# Reshaping a helical minibinder against a DUF1054 protein

A tyrosine projects from a helix of the target, a DUF1054 family protein from Facklamia, offering a binder both an aromatic ring and a hydroxyl group. A proline, a histidine and an aspartate lie close by, and an 84-residue helical minibinder is modelled across this mixed surface. Every structure here is computed, and every effect comes from a prediction model's assessment of the interface, not from measurement.

Target sequence: MNFDATAFAVFEQDTLATRMEAIQSRIQPVFYHYGDMIAHLIEKELGVEQVPVHVAKHLRRTTNPPESTWVGIGGNQRGYKRFPHFQIGINPEYVFIMLALIDNPDYEKEIAQAWQKKVDQWQQLPADYAVIADHTQLAYQPVSAVDWTNVFERMEHVKKAEFMVGRIVKKGDTVLSDERQLEQWLVETVNQLLPWYQEACAFH

Starting binder: SREEAEEVLEEAEREIDELERILASTDPEDLDPDALFRFLNRLHERASPAAADDDALYRIFRALARRMRRLYERLWRIWKAQQQ

Computed backbone of the complex, before any changes:
Amino acid sequence: MNFDATAFAVFEQDTLATRMEAIQSRIQPVFYHYGDMIAHLIEKELGVEQVPVHVAKHLRRTTNPPESTWVGIGGNQRGYKRFPHFQIGINPEYVFIMLALIDNPDYEKEIAQAWQKKVDQWQQLPADYAVIADHTQLAYQPVSAVDWTNVFERMEHVKKAEFMVGRIVKKGDTVLSDERQLEQWLVETVNQLLPWYQEACAFH
Amino acid sequence: SREEAEEVLEEAEREIDELERILASTDPEDLDPDALFRFLNRLHERASPAAADDDALYRIFRALARRMRRLYERLWRIWKAQQQ
Repeated sequence: MNFDATAFAVFEQDTLATRMEAIQSRIQPVFYHYGDMIAHLIEKELGVEQVPVHVAKHLRRTTNPPESTWVGIGGNQRGYKRFPHFQIGINPEYVFIMLALIDNPDYEKEIAQAWQKKVDQWQQLPADYAVIADHTQLAYQPVSAVDWTNVFERMEHVKKAEFMVGRIVKKGDTVLSDERQLEQWLVETVNQLLPWYQEACAFH
Repeated sequence: SREEAEEVLEEAEREIDELERILASTDPEDLDPDALFRFLNRLHERASPAAADDDALYRIFRALARRMRRLYERLWRIWKAQQQ
């Protein structure tokens, strides 16, 4: 299971129907595979059971093909968006693995307040980590450019503020085509962020 | 209803059983992995919501999901072999 050039080629399909068919056959199987692997990693490391896996279905689209797609790991049996969760995603430029608080998450204010008290620890994230403030956009910010105090103030005070933190790998990198490197990259990123995921989940 | 959810999960199990048999007995060159990936995706999409409201049914669904993961892995190897 990998994200080689054939995975990125799905975004060359110009219609909703042809792109969704390509996503379903080439990308979603990879999402189920690694999503389940990460779900079991979380279960093992945190001593929890039945961590859900939710693949984005894009069901509300009627005309425009999706410009990105992802799998959510976490939340509950019905959904993930109101809960802290991990995402593996792909767009035309990169694959990402992120801890996410998106789309009107529950307890975002309380989580932001807790993380605000630990900004010095957030500043210690490795240099190859990035933040995404809008899960629908390609833009990301390297952690060296992040003002963590301002990010967590925004999360505390702006309703629907989004926050994603993790790593990206650009199209064509051998990490994406080598299954062992891809697995290691996913596991390392999740393990790095797992304490923050656990703290955020404690509010639920 | 719970009865309807149970029927969905039982049908999903039968479909998984049948796909496992097909993969064990069919020449890989005669398979269409892309169609079978989409079949598994739709099965997952039907079964997951059916089990969402009942913890016991969700455990059954999680067991089916693990079997589907193994089928994804087997179909991936077939797909890769066909690209050569």

The tyrosine is target Y32. The binder's second helix runs from target S25 past Y32 toward the loop carrying Q77 and R78, and its third helix returns past target E43, D36 and H33 to the target's N-terminus. Each trial modifies the current lead, initially the starting binder, and is judged against it. All changes are in the binder.

## Trial 1: Y58L/R69Y

Y58L/R69Y is predicted to bind far worse. Both positions are on helix 3, where Y58 rests against target Q50 and Q77, and R69 lies over target H33 and M37 while pairing with D36. The changes remove a ring at one site and a charge at the other, but the variant cannot be placed reliably, and neither change can be singled out.

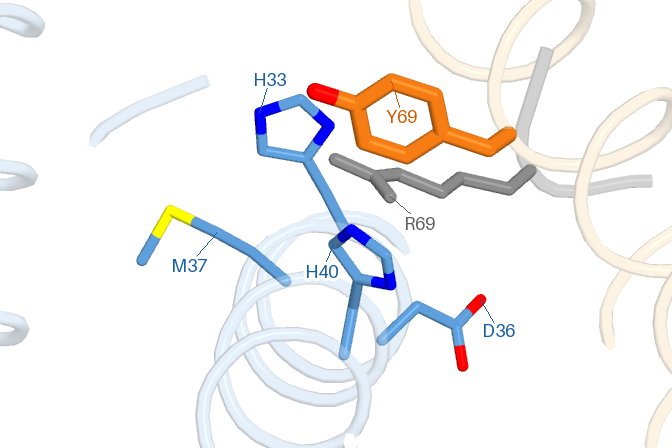
R69Y, with the old side chain in gray, the new one in orange and target H33, D36, M37 and H40 in blue. Throughout, dashed lines are the polar contacts of just the one model drawn; the text goes by what most predictions agree on, which may be fewer bonds.

## Trial 2: E45W/D53T

With E45W/D53T, predicted affinity falls steeply. In the current lead, E45 on helix 2 lies against target K57, and D53 in the following loop forms a salt bridge with target R78. No dependable binding mode emerges for the variant. Removing acids beside basic target residues is a plausible cause, as is the tryptophan's bulk.

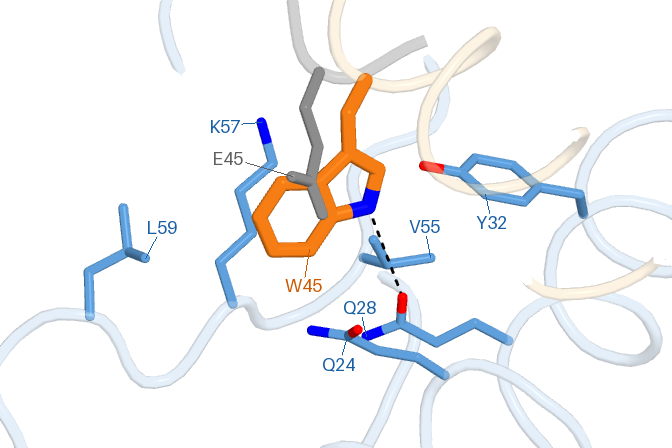
E45W among target Q24, Q28, Y32, V55, K57 and L59.

## Trial 3: H44R

H44R brings a large predicted gain and becomes the current lead. The histidine on helix 2 sits against target Y32; arginine keeps that contact and adds a salt bridge to target D36. Meanwhile binder R69 gives up its own bridge to D36, and binder R62 and R66 let go of the target's V51 backbone and H40, respectively. Engaging both ring and acid with one long, charged side chain apparently outweighs those losses.

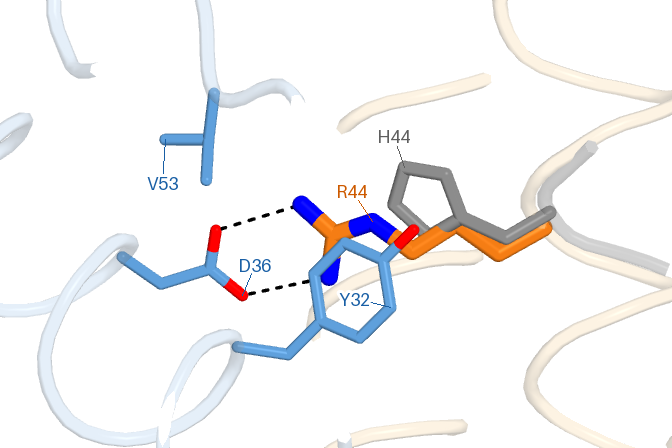
H44R beside target Y32, D36 and V53.

## Trial 4: N41F/A65V

N41F/A65V is predicted to diminish binding. On helix 2, N41 hydrogen-bonds to target Q28 and the backbone of Q24, whereas phenylalanine can only lean on them. Position 65 on helix 3 just grazes target D36 either way. The lost hydrogen bonds seem the likelier cause, and a new salt bridge from binder E45 to target K57 does not compensate.

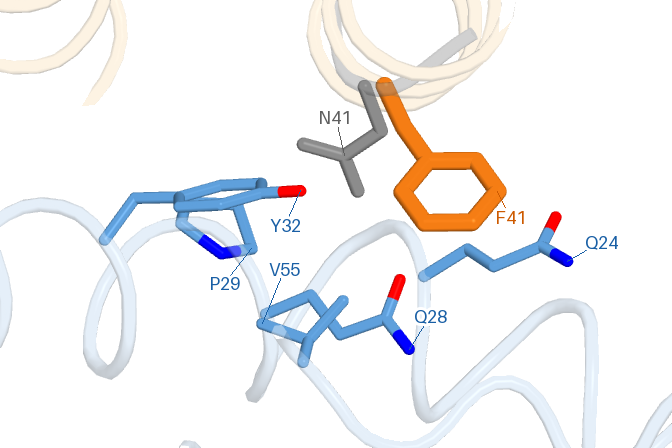
N41F with target Q24, Q28, P29, Y32 and V55.

## Trial 5: F37W/R38H

F37W/R38H produces a large predicted loss. On helix 2, tryptophan keeps the phenylalanine's contacts with target S25 and P29 and adds R26. Histidine stays against target Q24 and hydrogen-bonds to E21, but leaves S25. Nearby, binder D34 also leaves S25, and binder N41 loses its bond to target Q28. The new rings may unsettle this end of the helix, though the contacts hardly explain so large an effect.

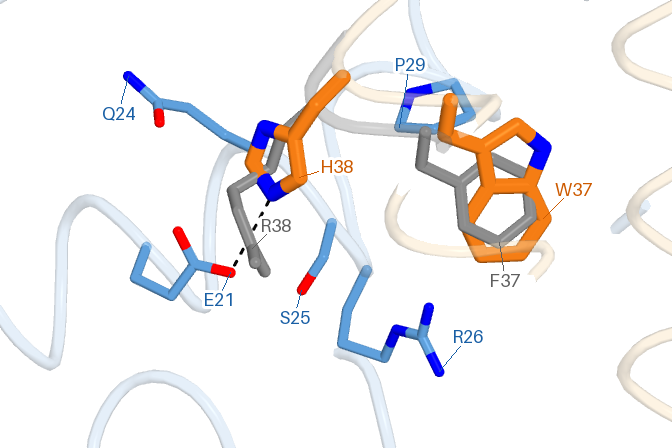
F37W/R38H facing target E21, Q24, S25, R26 and P29.

## Trial 6: D34P/D55N

D34P/D55N leaves predicted affinity about level and is not kept. D34 on helix 2 rests on target S25, and D55 on helix 3 hydrogen-bonds to target Q77. Their replacements only brush the target, which suggests that neither interaction bears much load.

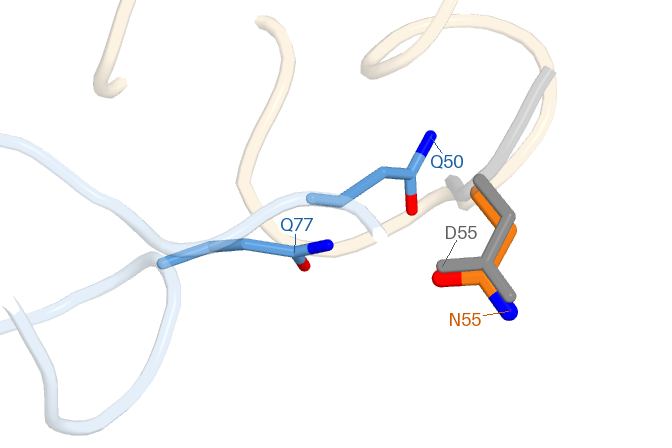
D55N near target Q50 and Q77.

## Trial 7: F37T/R38K

Predicted affinity falls with F37T/R38K. The small threonine retains target P29 but not S25, and lysine pairs with target E21 while leaving Q24 and S25. Binder N41 again loses its bond to target Q28, and binder D34 and E45 lose contacts too. Helix 2 seems less well seated, and a new bridge from binder R77 to target E179 does not make up for it.

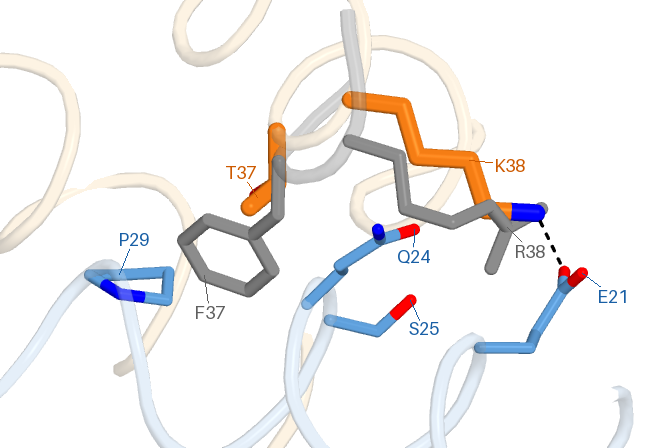
F37T/R38K opposite target E21, Q24, S25 and P29.

## Trial 8: D53W/Y58M

D53W/Y58M is predicted to bind worse. Methionine covers target Q50 and Q77 as the tyrosine does, but the tryptophan in the binder's loop forfeits the salt bridge to target R78 and finds no lasting partner. That bridge is the more obvious suspect, although the changes are not separated. Added hydrogen bonds to target Q50 and the V51 backbone do not rescue the design.

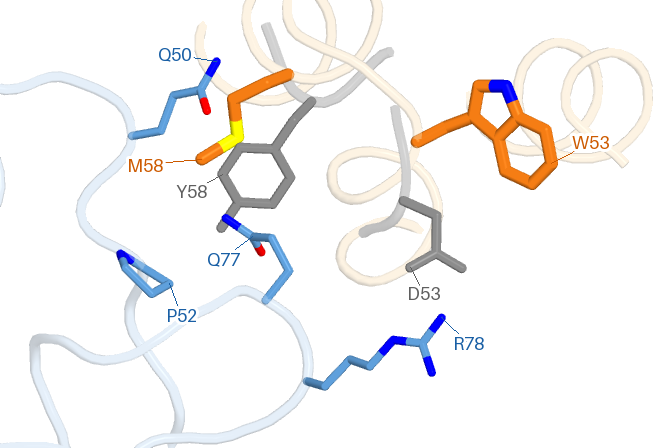
D53W/Y58M with target Q50, P52, Q77 and R78.

## Trial 9: R44L

R44L is predicted to diminish binding greatly. Leucine could in principle lie against target Y32, but it lacks the reach and charge with which arginine engages target D36. The variant has no trustworthy placement, so a hydrophobic side chain alone appears insufficient here.

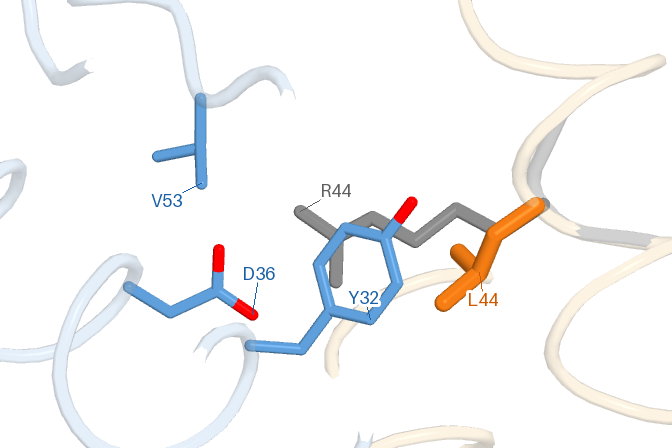
R44L superimposed on the earlier design's pose, with target Y32, D36 and V53.

## Trial 10: R44K/Y72G

For R44K/Y72G, the predicted loss is large. Lysine keeps the charge facing target D36 but lacks arginine's flat guanidinium group, while glycine removes a ring lying on target P29 and Y32 and may loosen helix 3. The variant's position on the target is uncertain, and the pair cannot tell us whether lysine alone would serve.

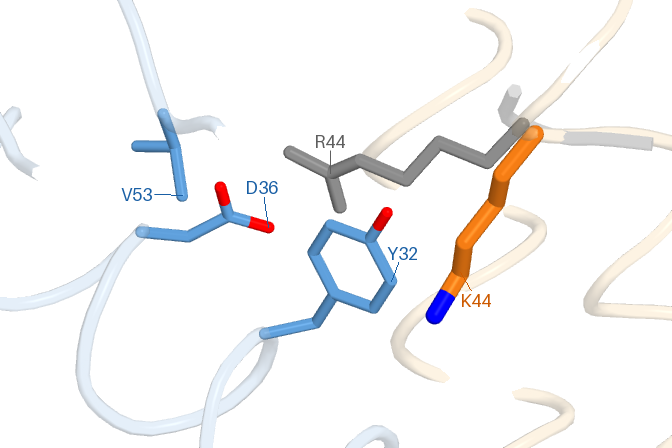
R44K overlaid on the earlier design's pose, beside target Y32, D36 and V53.

## Trial 11: A12V/R38I

A12V/R38I is predicted to bind better, and both changes are carried forward. Position 12 on helix 1 has no persistent target contact before or after. Isoleucine at 38 keeps target Q24 and S25 while dropping E21, and binder R62 gains a hydrogen bond to target H40. A compact nonpolar side chain may fit well against that helix surface, but an indirect contribution from the valine remains possible.

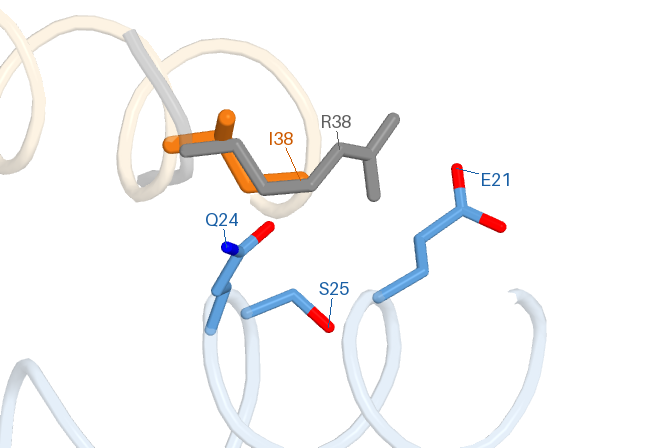
R38I next to target E21, Q24 and S25.

## Trial 12: Y58M/W79D

Y58M/W79D makes predicted affinity fall sharply. At opposite ends of helix 3, Y58 meets target Q50 and Q77, and W79 lies against target T6 and R26. Aspartate cannot supply the broad face that an indole offers an arginine. That may be the main cost, but the variant yields no reliable complex and the methionine may share the blame.

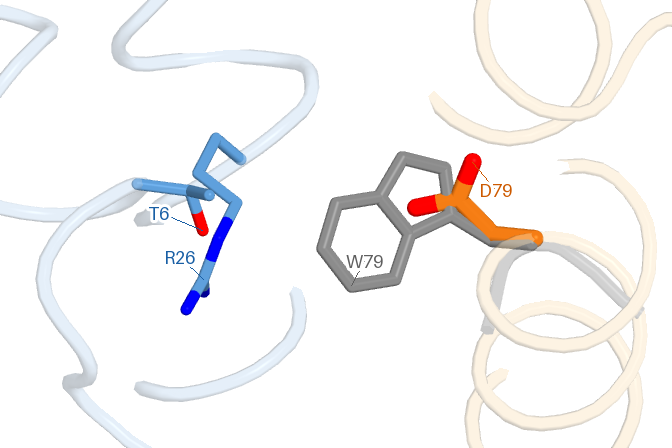
W79D placed on the earlier design's pose, with target T6 and R26.

## Trial 13: R59Y

R59Y is predicted to bind about as well as the current lead, which stays. Arginine on helix 3 only skims target E49 and Q50, and tyrosine only Q50, as befits a peripheral position. Binder E73 loses its hydrogen bond to target H33 without evident cost.

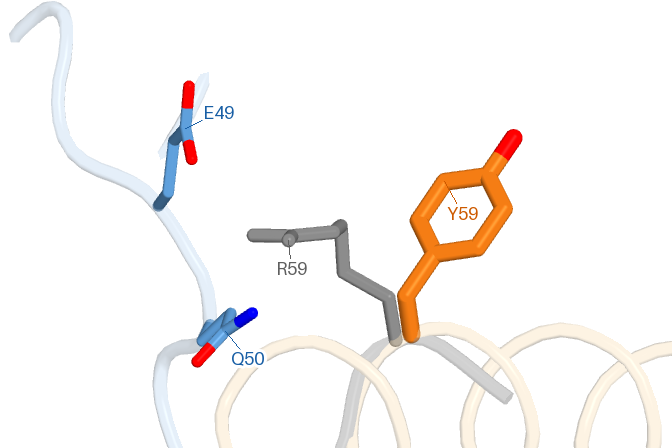
R59Y near target E49 and Q50.

## Trial 14: R44N

R44N gives a large predicted loss. Asparagine still meets target Y32, but it is short and neutral, and the bridge to target D36 disappears. Elsewhere, contacts with target H33, H40 and R78 are lost, binder Y58 picks up target E43, and binder D55 comes near the like-charged target E49. Together with R44L, this suggests that reaching D36 is central to the arginine's value.

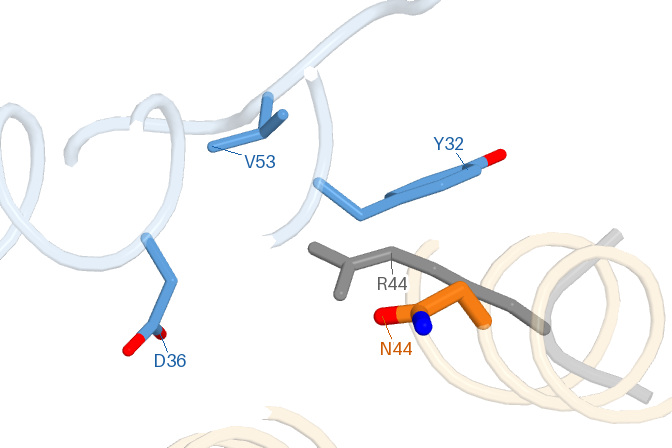
R44N beside target Y32, D36 and V53.

## Trial 15: D55L/R69F

Predicted binding is essentially unchanged by D55L/R69F, and the pair is not kept. On helix 3, leucine trades a backbone hydrogen bond with target Q50 for contact with E49. Phenylalanine settles on target H33 and D36, which R69 by now touches only lightly. Binder A52 and E73 lose interactions with target R78 and H33, respectively, so small gains and losses may cancel.

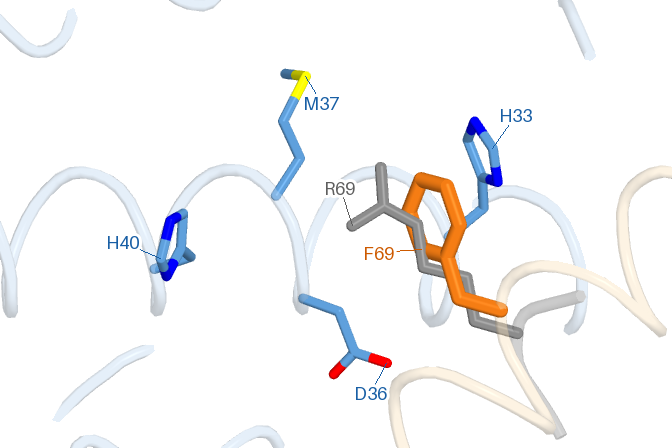
R69F with target H33, D36, M37 and H40.

## Trial 16: P49E/E73V

Predicted affinity rises with P49E/E73V, which becomes the current lead. Position 49 only brushes target R78 before and after, and valine on helix 3 gives up the glutamate's hydrogen bond to target H33. Binder R69 now bonds to that histidine's backbone, and binder D55 to target Q77. The new side chains' own contacts do not explain the gain. Removing a proline may steady helix 2, or valine may leave room for R69.

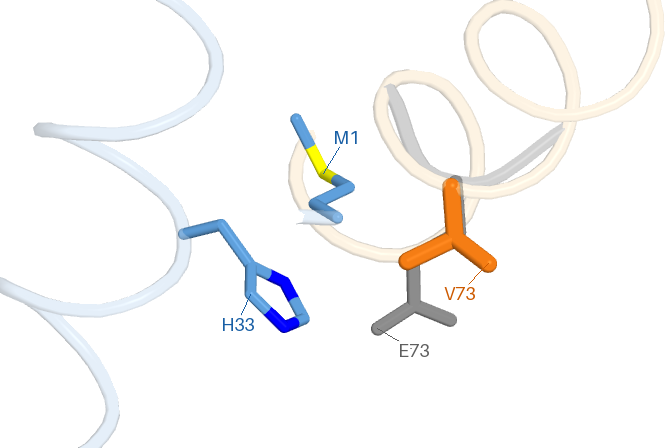
E73V near target M1 and H33.

## Trial 17: D34P

D34P alone makes no appreciable difference to predicted affinity and is not adopted. In the current lead, D34 touches target S25 and forms a salt bridge with R26, while proline merely grazes S25. This bridge seems dispensable, perhaps because it lies at the rim of the interface.

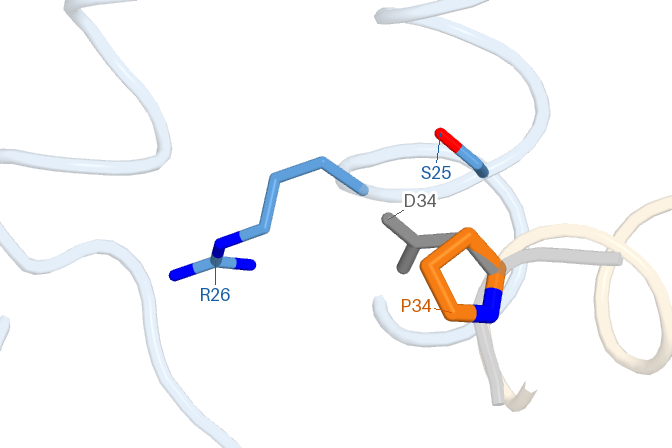
D34P beside target S25 and R26.

## Trial 18: A51L

A51L is predicted to bind worse. Near the end of helix 2, leucine makes fuller contact with target Q77 than alanine does. However, binder A52 comes away from target Q77 and R78, and binder D53 loses its bridge to R78. The extra bulk probably props this turn away from the target loop.

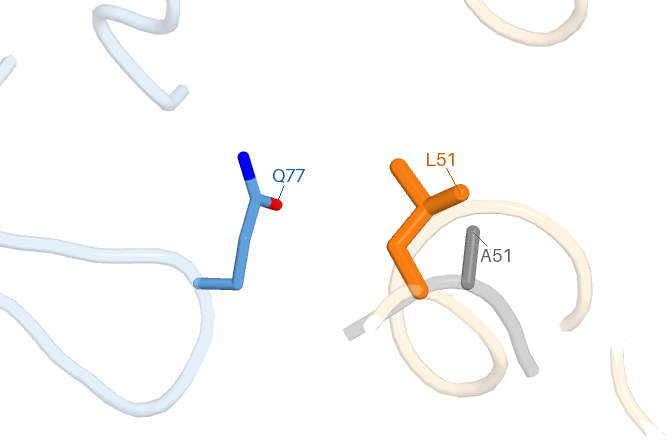
A51L next to target Q77.

## The resulting design

The best design is the one from trial 16. It carries A12V/R38I/H44R/P49E/E73V, has a confidently modelled interface, and is predicted to bind far better than the start.

Final binder: SREEAEEVLEEVEREIDELERILASTDPEDLDPDALFIFLNRLRERASEAAADDDALYRIFRALARRMRRLYVRLWRIWKAQQQ

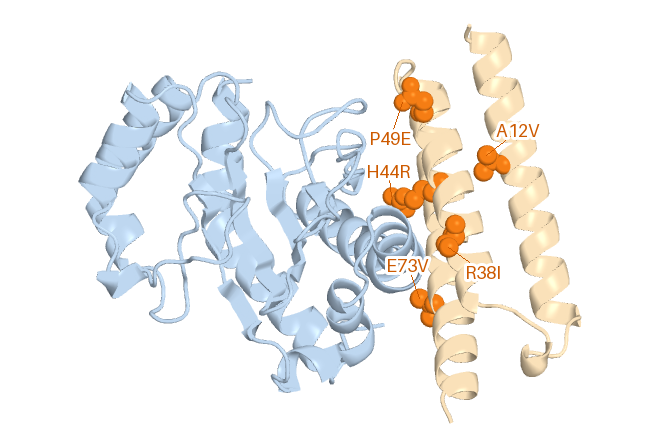
The whole final complex, with the target in pale blue, the binder in pale orange and side chains that differ from the start as orange spheres.

## What this target wants

Above all, the predictions favor arginine at binder position 44, lying against target Y32 and pairing with D36. Histidine, leucine and asparagine each do far worse there. Along the same helix they favor phenylalanine at 37 over target S25 and P29, isoleucine at 38, and a hydrogen-bonding asparagine at 41, though these preferences come from paired changes. At the turn, they favor a small residue at 51 and an aspartate at 53 facing target R78.

On helix 3, the favored design keeps aromatic residues: Y58 at target Q50 and Q77, Y72 at target P29 and Y32, and W79 at target T6 and R26, each replaced only alongside another change. Binder W76 covers the target's N-terminus and V30 but is untested. Glutamate at 49 and valine at 73 are favored as a pair, while binder positions 34, 55, 59 and 69 tolerate some variation once R44 is present. The predictions argue against crowding the turn, stripping away the aromatic rings and, most clearly, losing the link from position 44 to target D36.